# An antibody interface on a Fusobacterium GDSL-like lipase/acylhydrolase

An isoleucine in a loop of the Fusobacterium GDSL-like lipase/acylhydrolase lay at the centre of the site, surrounded by side chains from both chains of an antibody Fv. All structures and binding changes described here were computed, and none was observed in an experiment.

Target sequence: MYKVIMLGDSLINWNYKSSYINYGKNGYMTRDVLWLLDENKEIYGDIGILLVGVNDFFANMEFEKSKNYYAEIVKELEKRVKEIILISLLPTDKEIVNRKIELFNKWIKKNYSKNFLNLYLYFIDINLKMRVEYTTDGIHLNNKGYDLFNEILNKKVLELTLY

Starting Fv: VH: QVQLVQSGAEVKKPGASVKVSCKASGYTFTDGYIHWVRQAPGQGLEWMGYIYPRNGDTKYAQNFQDRVTMTRDTSISTAYMELSRLRSDDTAVYYCARINIKDAPVGFAYWGQGTTVTVSS VL: DIVMSQSPSSLSASVGDRVTITCKSSQSLLHDEFELNALAWYQQKPGKSPKLLIYWGSSLASGVPDRFSGSGSGTDFTLTISSLQPEDFATYYCQQFRNGITFGQGTKLEIK

Predicted starting complex, target first:
């Protein structure tokens, strides 16, 4: 039996349809996830899933600081889990934020290509914003959005468990 | 299955307005943008704008900004495009279109049958 | 606005021929973060609505035969039909969605 844990912000926290162990917290930035891991040494599992970073951009955190905190989270997860899934940040309805998200996703892919799970293109519309059928407010997913999110995520988790 | 069914052909005089309807079925009407594209005789395709049916938000192409109005009626799953101050070079087939619902391809996968608008004196 | 230019404006070909149609954009369509181009291709037959063939530069739309392919990056793109069939005689349009939406002027493919 595989123990699967999830860490992140409200996008993880509100994924109530997932059966994975959920450590998501509304408003969490990269440094908050790192702090959570530092405060809770009992967080461990077979597979660790991470989705965090958009709130760093809303808070105007320096891009280099966001990258450094993210790298520390990954390093800490390597001690706690056997396999890591790094989910791409998702698009929003805000063009300026999406440009930051795309740069951050490019950095994650470059540095962690083995672990990177790119969901971004599944959620984007022809106007290069979050598809409206998947979101309640342009940032957070609705039920259809989570159905798609979990379909892709669950397939990746299954691949890592190798029958 | 997704269908976009448009209103019938129109003949108008210069200076008039035309309102073309696009009735959607086979999906939740408020779950996606409706785009409008026109095609003058013997010419290519020209994007006019979109409407988001849930809240009525619109974006118009620059050359139509002052003459086009896009609206919708969610109770009958219908989008409308109104073009005012018509001139002869507005003679075209007008299409509504939307992206694919499934497998997240990004492109206009669903088109109405087109509405011919003829502007002549 | 990003201007899309197609060439040739028209061409004649025979069933079985390999056909290429080119499309140039006035600005790069590349999203270099994901190495994808914001470009689509459409087929339109007389009296019919356009039909989506290719999206994101090279991805085939559902139900499109694999004799169709899209290639290129940045500003230069190609639609290829590897072995022309009778049903492929149509007008072809490229379309960008990198910034707004604009179409190429079309390429008419006729029976020789």
């Amino acid at each position: 039996m595989y123990k699967v844990i999830m860490l992140g912000d409200s996008l993880i926290n509100w994924n109530y349809k997932s059966s994975y162990i959920n450590y998501g917290k509304n408003g969490y930035m990269t440094r908050d996830v790192l702090w959570l891991l530092d405060e809770n040494k009992e967080i461990y599992g077979d597979i660790g899933i991470l989705l965090v970073g958009v709130n760093d951009f809303f808070a105007n955190m320096e891009f280099e600081k966001s990258k450094n905190y993210y790298a520390e989270i990954v390093k800490e997860l390597e001690k706690r889990v056997k396999e890591i899934i790094l989910i791409s940040l998702l698009p929003t309805d805000k063009e300026i934020v999406n440009r930051k998200i795309e740069l951050f996703n490019k950095w994650i892919k470059k540095n962690y290509s083995k672990n990177f799970l790119n969901l971004y293109l599944y959620f984007i519309d022809i106007n290069l914003k979050m598809r409206v059928e998947y979101t309640t407010d342009g940032i957070h997913l609705n039920n259809k959005g989570y159905d798609l999110f979990n379909e892709i995520l669950n397939k990746k988790v299954l691949e890592l468990t190798l029958y | 299955q997704v269908q976009l069914v448009q209103s019938g052909a129109e003949v108008k005089k210069p200076g008039a307005s035309v309102k073309v309807s696009c009735k959607a079925s086979g999906y939740t009407f408020t779950d996606g943008y409706i785009h409008w594209v026109r095609q003058a005789p013997g010419q290519g395709l020209e994007w006019m704008g979109y409407i988001y049916p849930r809240n009525g938000d619109t974006k118009y192409a620059q050359n139509f900004q002052d003459r086009v109005t896009m609206t919708r009626d969610t109770s009958i799953s219908t989008a409308y495009m109104e073009l005012s101050r018509l001139r002869s070079d507005d003679t075209a087939v007008y299409y509504c279109a939307r992206i694919n619902i499934k497998d997240a391809p990004v492109g206009f996968a669903y088109w109405g049958q087109g509405t011919t608008v003829t502007v002549s004196s | 606005d990003i201007v899309m230019s197609q060439s040739p404006s028209s061409l004649s070909a025979s069933v079985g021929d390999r056909v290429t149609i080119t499309c140039k954009s006035s600005q790069s369509l590349l999203h270099d973060e994901f190495e994808l181009n914001a470009l689509a291709w459409y087929q339109q037959k007389p009296g019919k609505s356009p039909k989506l063939l290719i999206y994101w530069g090279s991805s085939l739309a559902s139900g499109v035969p694999d004799r169709f392919s899209g290639s290129g990056s940045g500003t230069d793109f190609t639609l290829t039909i590897s072995s022309l069939q009778p049903e492929d005689f149509a007008t072809y349009y490229c379309q960008q969605f990198r910034n707004g939406i604009t179409f190429g002027q079309g390429t008419k493919l006729e029976i020789k």

Residues were numbered sequentially along each chain, not by an antibody scheme. At the start, CDR-H3 and CDR-L3 met at that isoleucine, target Ile126. CDR-H1 and CDR-H2 lay against target Val132 and Glu133, while CDR-L1 covered target Leu121 and the helical residues Glu102, Asn105 and Lys106. Each mutant was built on and compared with the current lead, initially the starting Fv, and its replacements were kept only if it ranked higher.

## CDR-L1 and the margins of the site

Arginine in place of heavy-chain Tyr50, together with glutamine in place of light-chain Phe34, ranked far lower. Tyr50 in CDR-H2 had only grazed target Asn127, whereas Phe34 in CDR-L1 had rested against target Asn105, Asn118, Tyr120 and Leu121. The mutant could not be placed reliably on the target. Loss of the phenylalanine ring was a plausible cause, but neither replacement was tested alone.

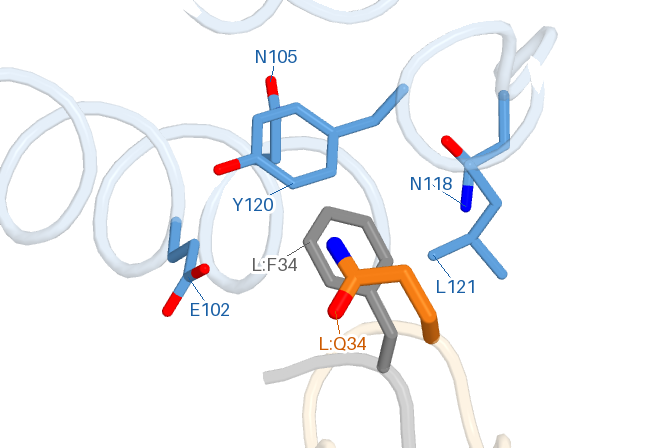
Glutamine in place of light-chain Phe34 near target Asn105, Tyr120 and Leu121, with the old side chain gray, the new one orange and target residues blue. Dashes in these pictures mark polar contacts in a single prediction; only those that persist from model to model count as bonds in the text.

Aspartate in place of light-chain Leu36 was expected to reduce affinity sharply. This CDR-L1 leucine had lain against target Leu121, and no dependable binding geometry emerged without it. A carboxylate was probably a poor partner for a nonpolar surface that could not compensate it for shedding water.

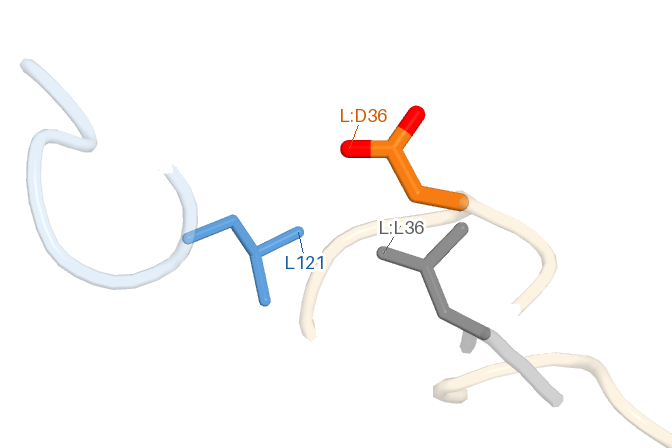
Aspartate in place of light-chain Leu36, beside target Leu121.

With threonine in place of light-chain Asp32, the modelled interaction was essentially unchanged. A salt bridge from CDR-L1 to target Lys106 gave way to a glancing contact, while heavy-chain Asp31 gained a backbone-to-backbone hydrogen bond with target Glu133. Either the bridge contributed little or the new bond offset its loss.

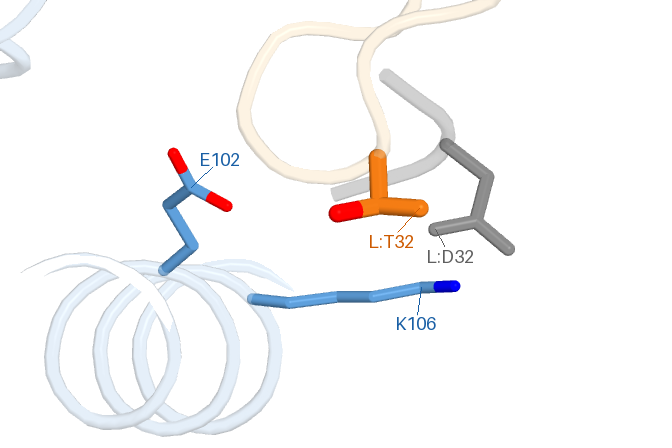
Threonine in place of light-chain Asp32, with target Glu102 and Lys106.

Lysine in place of light-chain Arg98 ranked about level with the current lead. Both side chains merely brushed target Leu128 from CDR-L3, and the positive charge was conserved. A new contact between heavy-chain Tyr50 and target Asn127 brought no evident benefit.

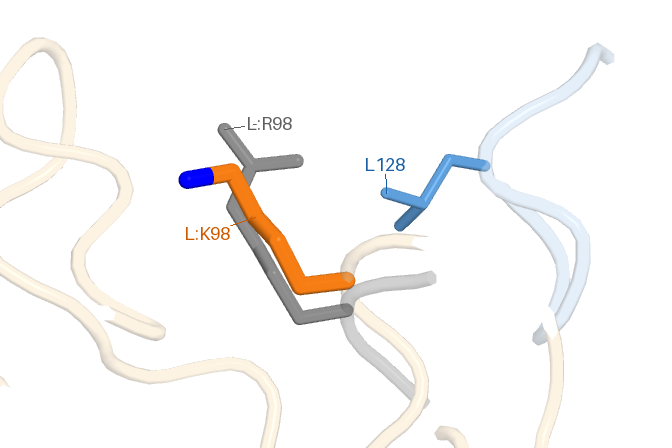
Lysine in place of light-chain Arg98, near target Leu128.

Predicted affinity also held steady with lysine in place of heavy-chain Arg54. The CDR-H2 arginine had scarcely reached target Val132 and the lysine made no lasting contact, so there was apparently little to lose in this background.

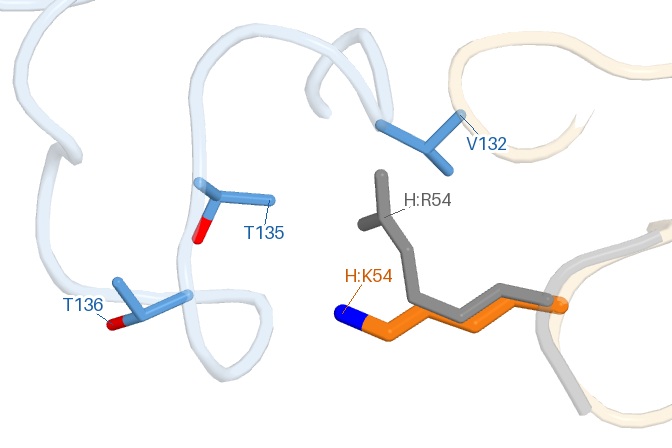
Lysine in place of heavy-chain Arg54, with target Val132, Thr135 and Thr136.

## The heavy-chain loops around target Ile126 and Val132

Proline in place of heavy-chain Asp103 was expected to enhance affinity greatly, and this mutant became the current lead. The CDR-H3 aspartate had lacked a stable partner, but proline settled against target Tyr122 and Leu148. Neighbouring heavy-chain Lys102 also gained a hydrogen bond from its backbone to target Arg131. The ring probably supplied nonpolar surface suited to this patch, and it may have steadied the loop by restricting backbone rotation.

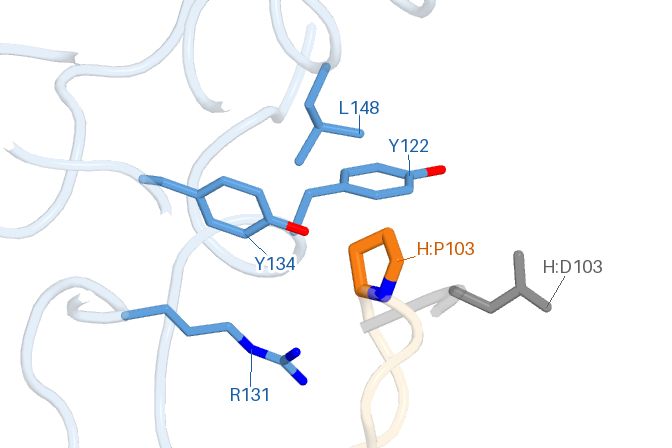
Proline in place of heavy-chain Asp103, with target Tyr122, Arg131, Tyr134 and Leu148.

The modelled interaction became much weaker with tyrosine in place of heavy-chain Gly32. The CDR-H1 glycine had just touched target Val132, and the mutant had no well-defined placement. A large ring may have crowded the loop or disfavoured a backbone shape accessible to glycine.

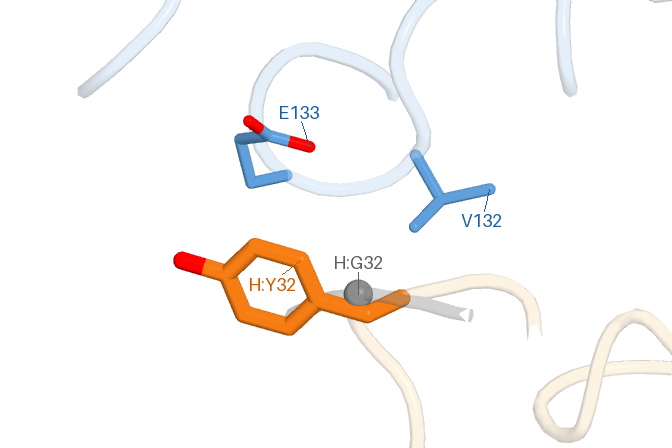
Tyrosine in place of heavy-chain Gly32, near target Val132 and Glu133.

Phenylalanine in place of heavy-chain Val106 ranked far lower. The CDR-H3 valine had fitted against target Ile126, whereas phenylalanine yielded no trustworthy complex. Since both were hydrophobic, size or shape was the likelier difficulty.

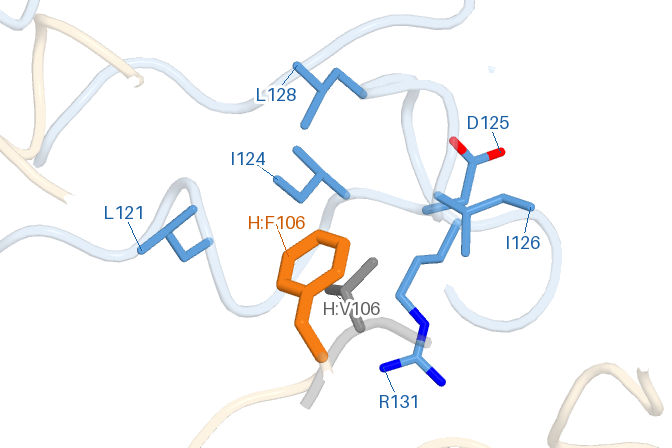
Phenylalanine in place of heavy-chain Val106, with target Ile124, Ile126 and Leu128.

Leucine in place of heavy-chain Gly32, combined with phenylalanine in place of heavy-chain Tyr33, was expected to reduce affinity severely. Tyr33 had leaned on target Asp125 and Val132, next to the glycine's faint contact, and the mutant's own contacts could not be assigned with confidence. Added bulk at position 32 was again suspect, although the missing tyrosine hydroxyl could also have mattered.

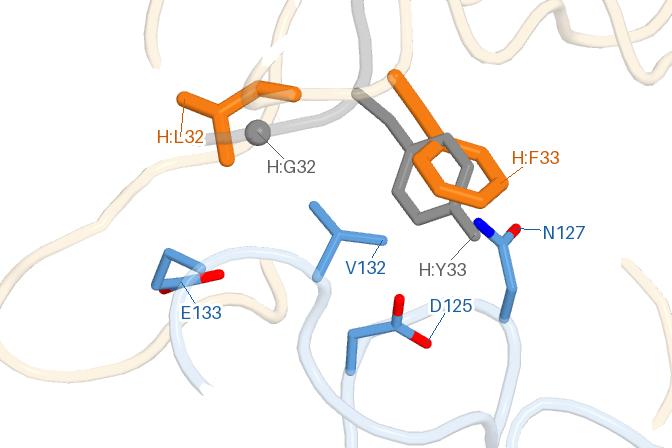
Leucine and phenylalanine in place of heavy-chain Gly32 and Tyr33, with target Asp125, Asn127, Val132 and Glu133.

With leucine in place of heavy-chain Tyr52, the modelled interaction grew stronger, and the replacement joined Pro103 in the current lead. Leucine preserved the CDR-H2 contact with target Val132. Heavy-chain Arg54 now lay against that valine and hydrogen-bonded to its backbone, and heavy-chain Tyr33 reached target Asn127, although heavy-chain Ile101 lost a backbone hydrogen bond to target Arg131. The smaller hydrophobic side chain may have let its neighbours approach more closely.

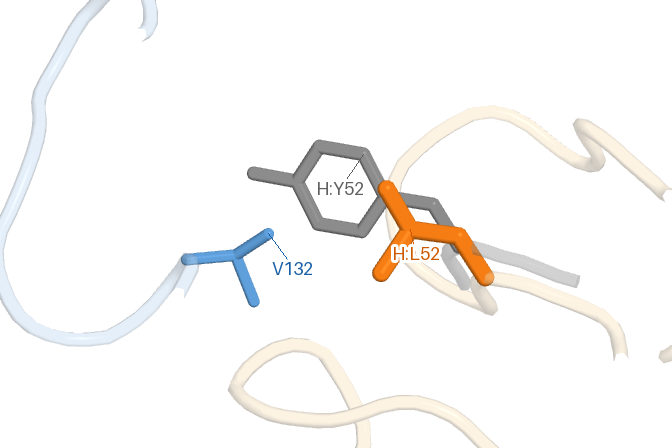
Leucine in place of heavy-chain Tyr52, beside target Val132.

The mutant with lysine in place of heavy-chain Gly107 ranked far below the current lead. This CDR-H3 glycine had skimmed target Ile126, and no reliable arrangement was found with lysine. A long, charged side chain was presumably hard to accommodate so near the hydrophobic centre.

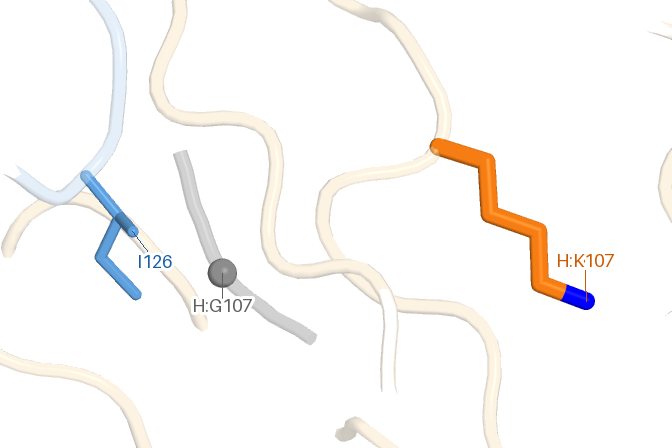
Lysine in place of heavy-chain Gly107 near target Ile126, with the mutant superposed on the earlier design's pose.

Tryptophan in place of heavy-chain Thr30, paired with phenylalanine in place of heavy-chain Gly32, ranked lower. Position 30 remained in marginal contact with target Val132, while the phenylalanine met target Glu133. In the heavy chain, Asp31 gained a backbone hydrogen bond to target Glu133, Ile101 regained its bond to target Arg131, and Pro105 lost one to the same arginine. These mixed changes did not clearly explain the decline, though every mutant lacking Gly32 had fallen in rank.

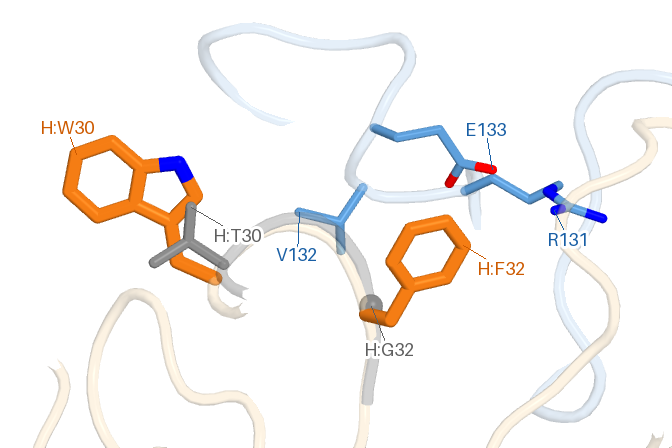
Tryptophan and phenylalanine in place of heavy-chain Thr30 and Gly32, with target Arg131, Val132 and Glu133.

## The hydrophobic centre and its flanks

Lysine in place of light-chain Gln95 made the modelled interaction far weaker. The CDR-L3 glutamine had made only slight contact with target Ile126, yet the mutant gave no credible complex. A charge introduced near the junction of the antibody chains may have disturbed the surface that received the isoleucine.

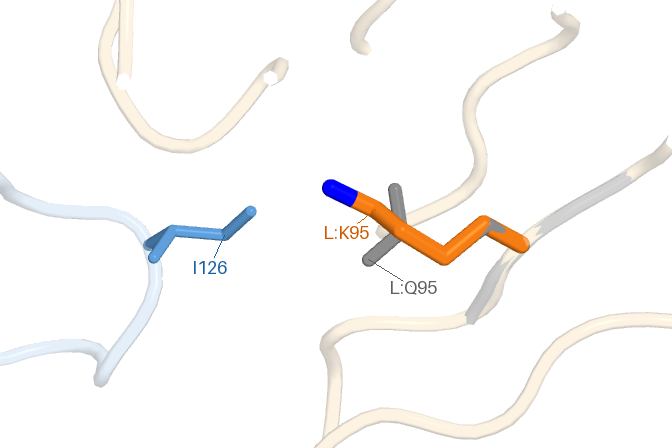
Lysine in place of light-chain Gln95 near target Ile126, with the mutant overlaid on the earlier design's pose.

Serine in place of heavy-chain Asn100, together with phenylalanine in place of light-chain Glu33, was expected to enhance affinity, and both entered the current lead. Serine kept the CDR-H3 backbone hydrogen bond to target Arg131. The CDR-L1 glutamate had touched target Lys106 and the like-charged Glu102, whereas phenylalanine spread across target Glu102, Asn105, Phe116, Asn118 and Tyr120. Light-chain Glu35 gained a salt bridge with target Lys109, light-chain Phe34 exchanged target Asn118 for Ile124, and heavy-chain Tyr33 lost its packing against target Asn127. Relief of repulsion and broader aromatic contact offered a reasonable explanation, but the serine's share could not be separated.

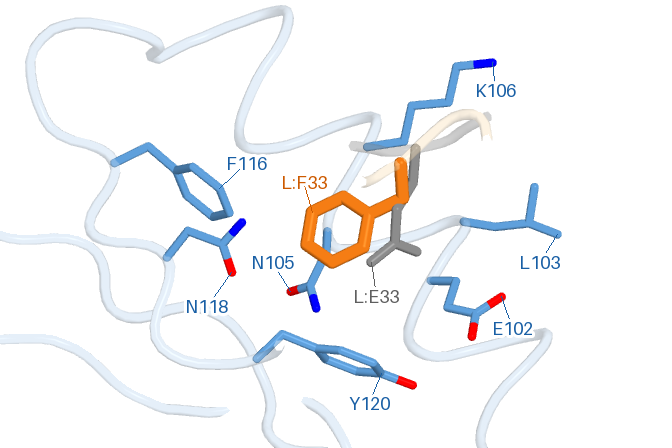
Phenylalanine in place of light-chain Glu33, with target Glu102, Asn105, Phe116, Asn118 and Tyr120.

A large fall in predicted affinity came with tryptophan in place of heavy-chain Phe108. The CDR-H3 phenylalanine had pressed against target Ile126, but tryptophan held no consistent contact. Heavy-chain Ile99 lost target Asp125 and Arg131, heavy-chain Tyr33 lost its hydrogen bond to target Asn127, and heavy-chain Lys102 came close to the like-charged Arg131. The larger ring seemed to have rearranged the centre, and new contacts from heavy-chain Tyr50 and Ile101 did not compensate.

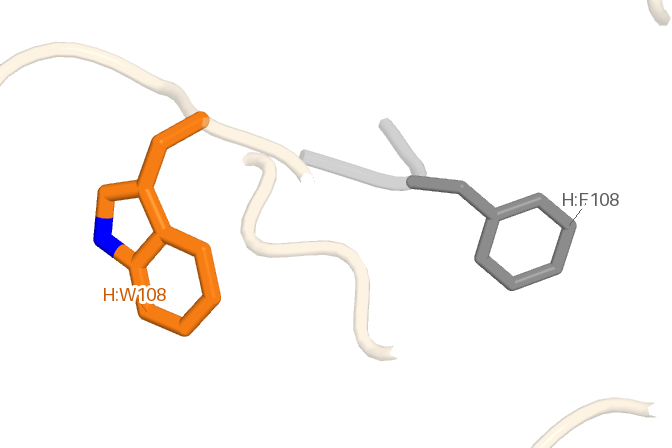
Tryptophan in place of heavy-chain Phe108, with the old binder overlaid on the new pose and no target residue near enough to draw.

Leucine in place of light-chain Ala38 left the ranking about the same and was not retained. Unlike the CDR-L1 alanine, it reached target Leu128, and heavy-chain Tyr33 again nestled against target Asn127. Additional contact alone was evidently insufficient.

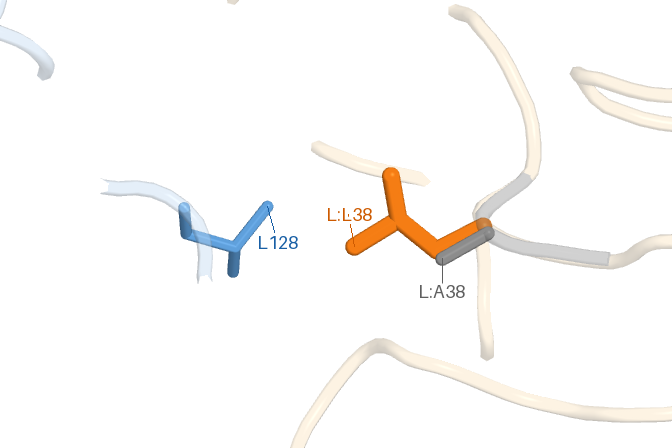
Leucine in place of light-chain Ala38, beside target Leu128.

Arginine in place of heavy-chain Leu52 was expected to reduce affinity greatly. It still lay against target Val132, but heavy-chain Tyr33 lost its hydrogen bond to target Asn127, light-chain Glu35 its salt bridge with target Lys109, and light-chain Trp56 its contact with target Ile124. A long, charged side chain probably suited the valine less well than leucine or tyrosine did, and it may have shifted the whole Fv.

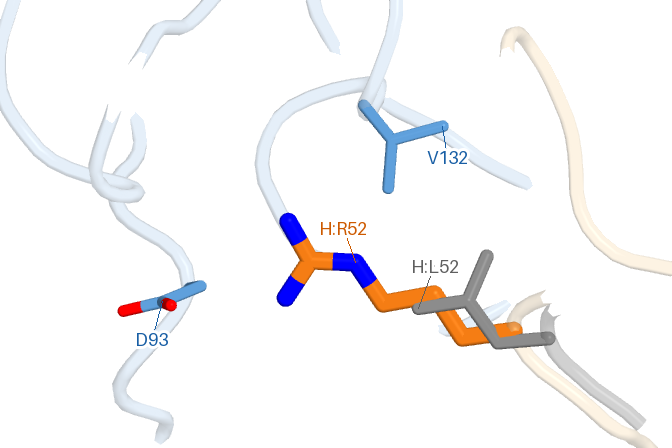
Arginine in place of heavy-chain Leu52, with target Asp93 and Val132.

## The assembled interface

The best design carried heavy-chain Leu52, Ser100 and Pro103 with light-chain Phe33. It ranked far higher than the starting Fv, and its interface was predicted with confidence.

Final Fv: VH: QVQLVQSGAEVKKPGASVKVSCKASGYTFTDGYIHWVRQAPGQGLEWMGYILPRNGDTKYAQNFQDRVTMTRDTSISTAYMELSRLRSDDTAVYYCARISIKPAPVGFAYWGQGTTVTVSS VL: DIVMSQSPSSLSASVGDRVTITCKSSQSLLHDFFELNALAWYQQKPGKSPKLLIYWGSSLASGVPDRFSGSGSGTDFTLTISSLQPEDFATYYCQQFRNGITFGQGTKLEIK

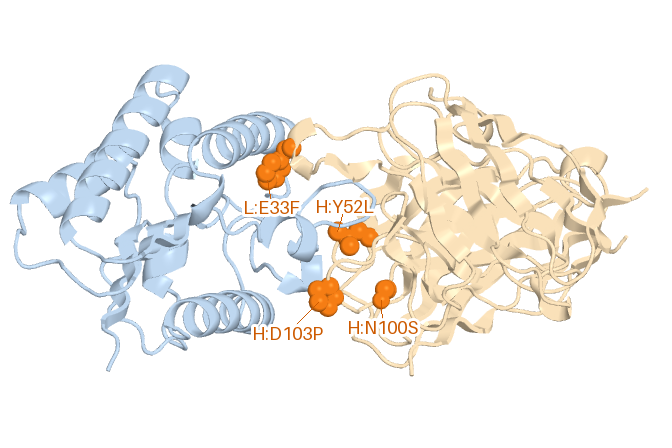
The whole final complex, with the target pale blue, the binder pale orange and side chains that differ from the start as orange spheres.

The predictions favored a closely fitted hydrophobic surround for target Ile126, formed by heavy-chain Ile99 and Phe108 and light-chain Phe97 and Ile101, with light-chain Phe34, Leu36 and Trp56 covering target Leu121. They favored proline at heavy-chain position 103 against target Tyr122 and Leu148, a medium-sized aliphatic residue at heavy-chain position 52 against target Val132, and a CDR-H3 backbone able to hydrogen-bond with target Arg131. An aromatic residue also appeared preferable to an acid at light-chain position 33, although it was tested only alongside heavy-chain Ser100.

The predictions argued against charged replacements at light-chain Leu36 and Gln95 or heavy-chain Leu52 and Gly107, and against added bulk at heavy-chain Gly32, Val106 and Phe108. Modest changes to charged residues at the margins made little computed difference.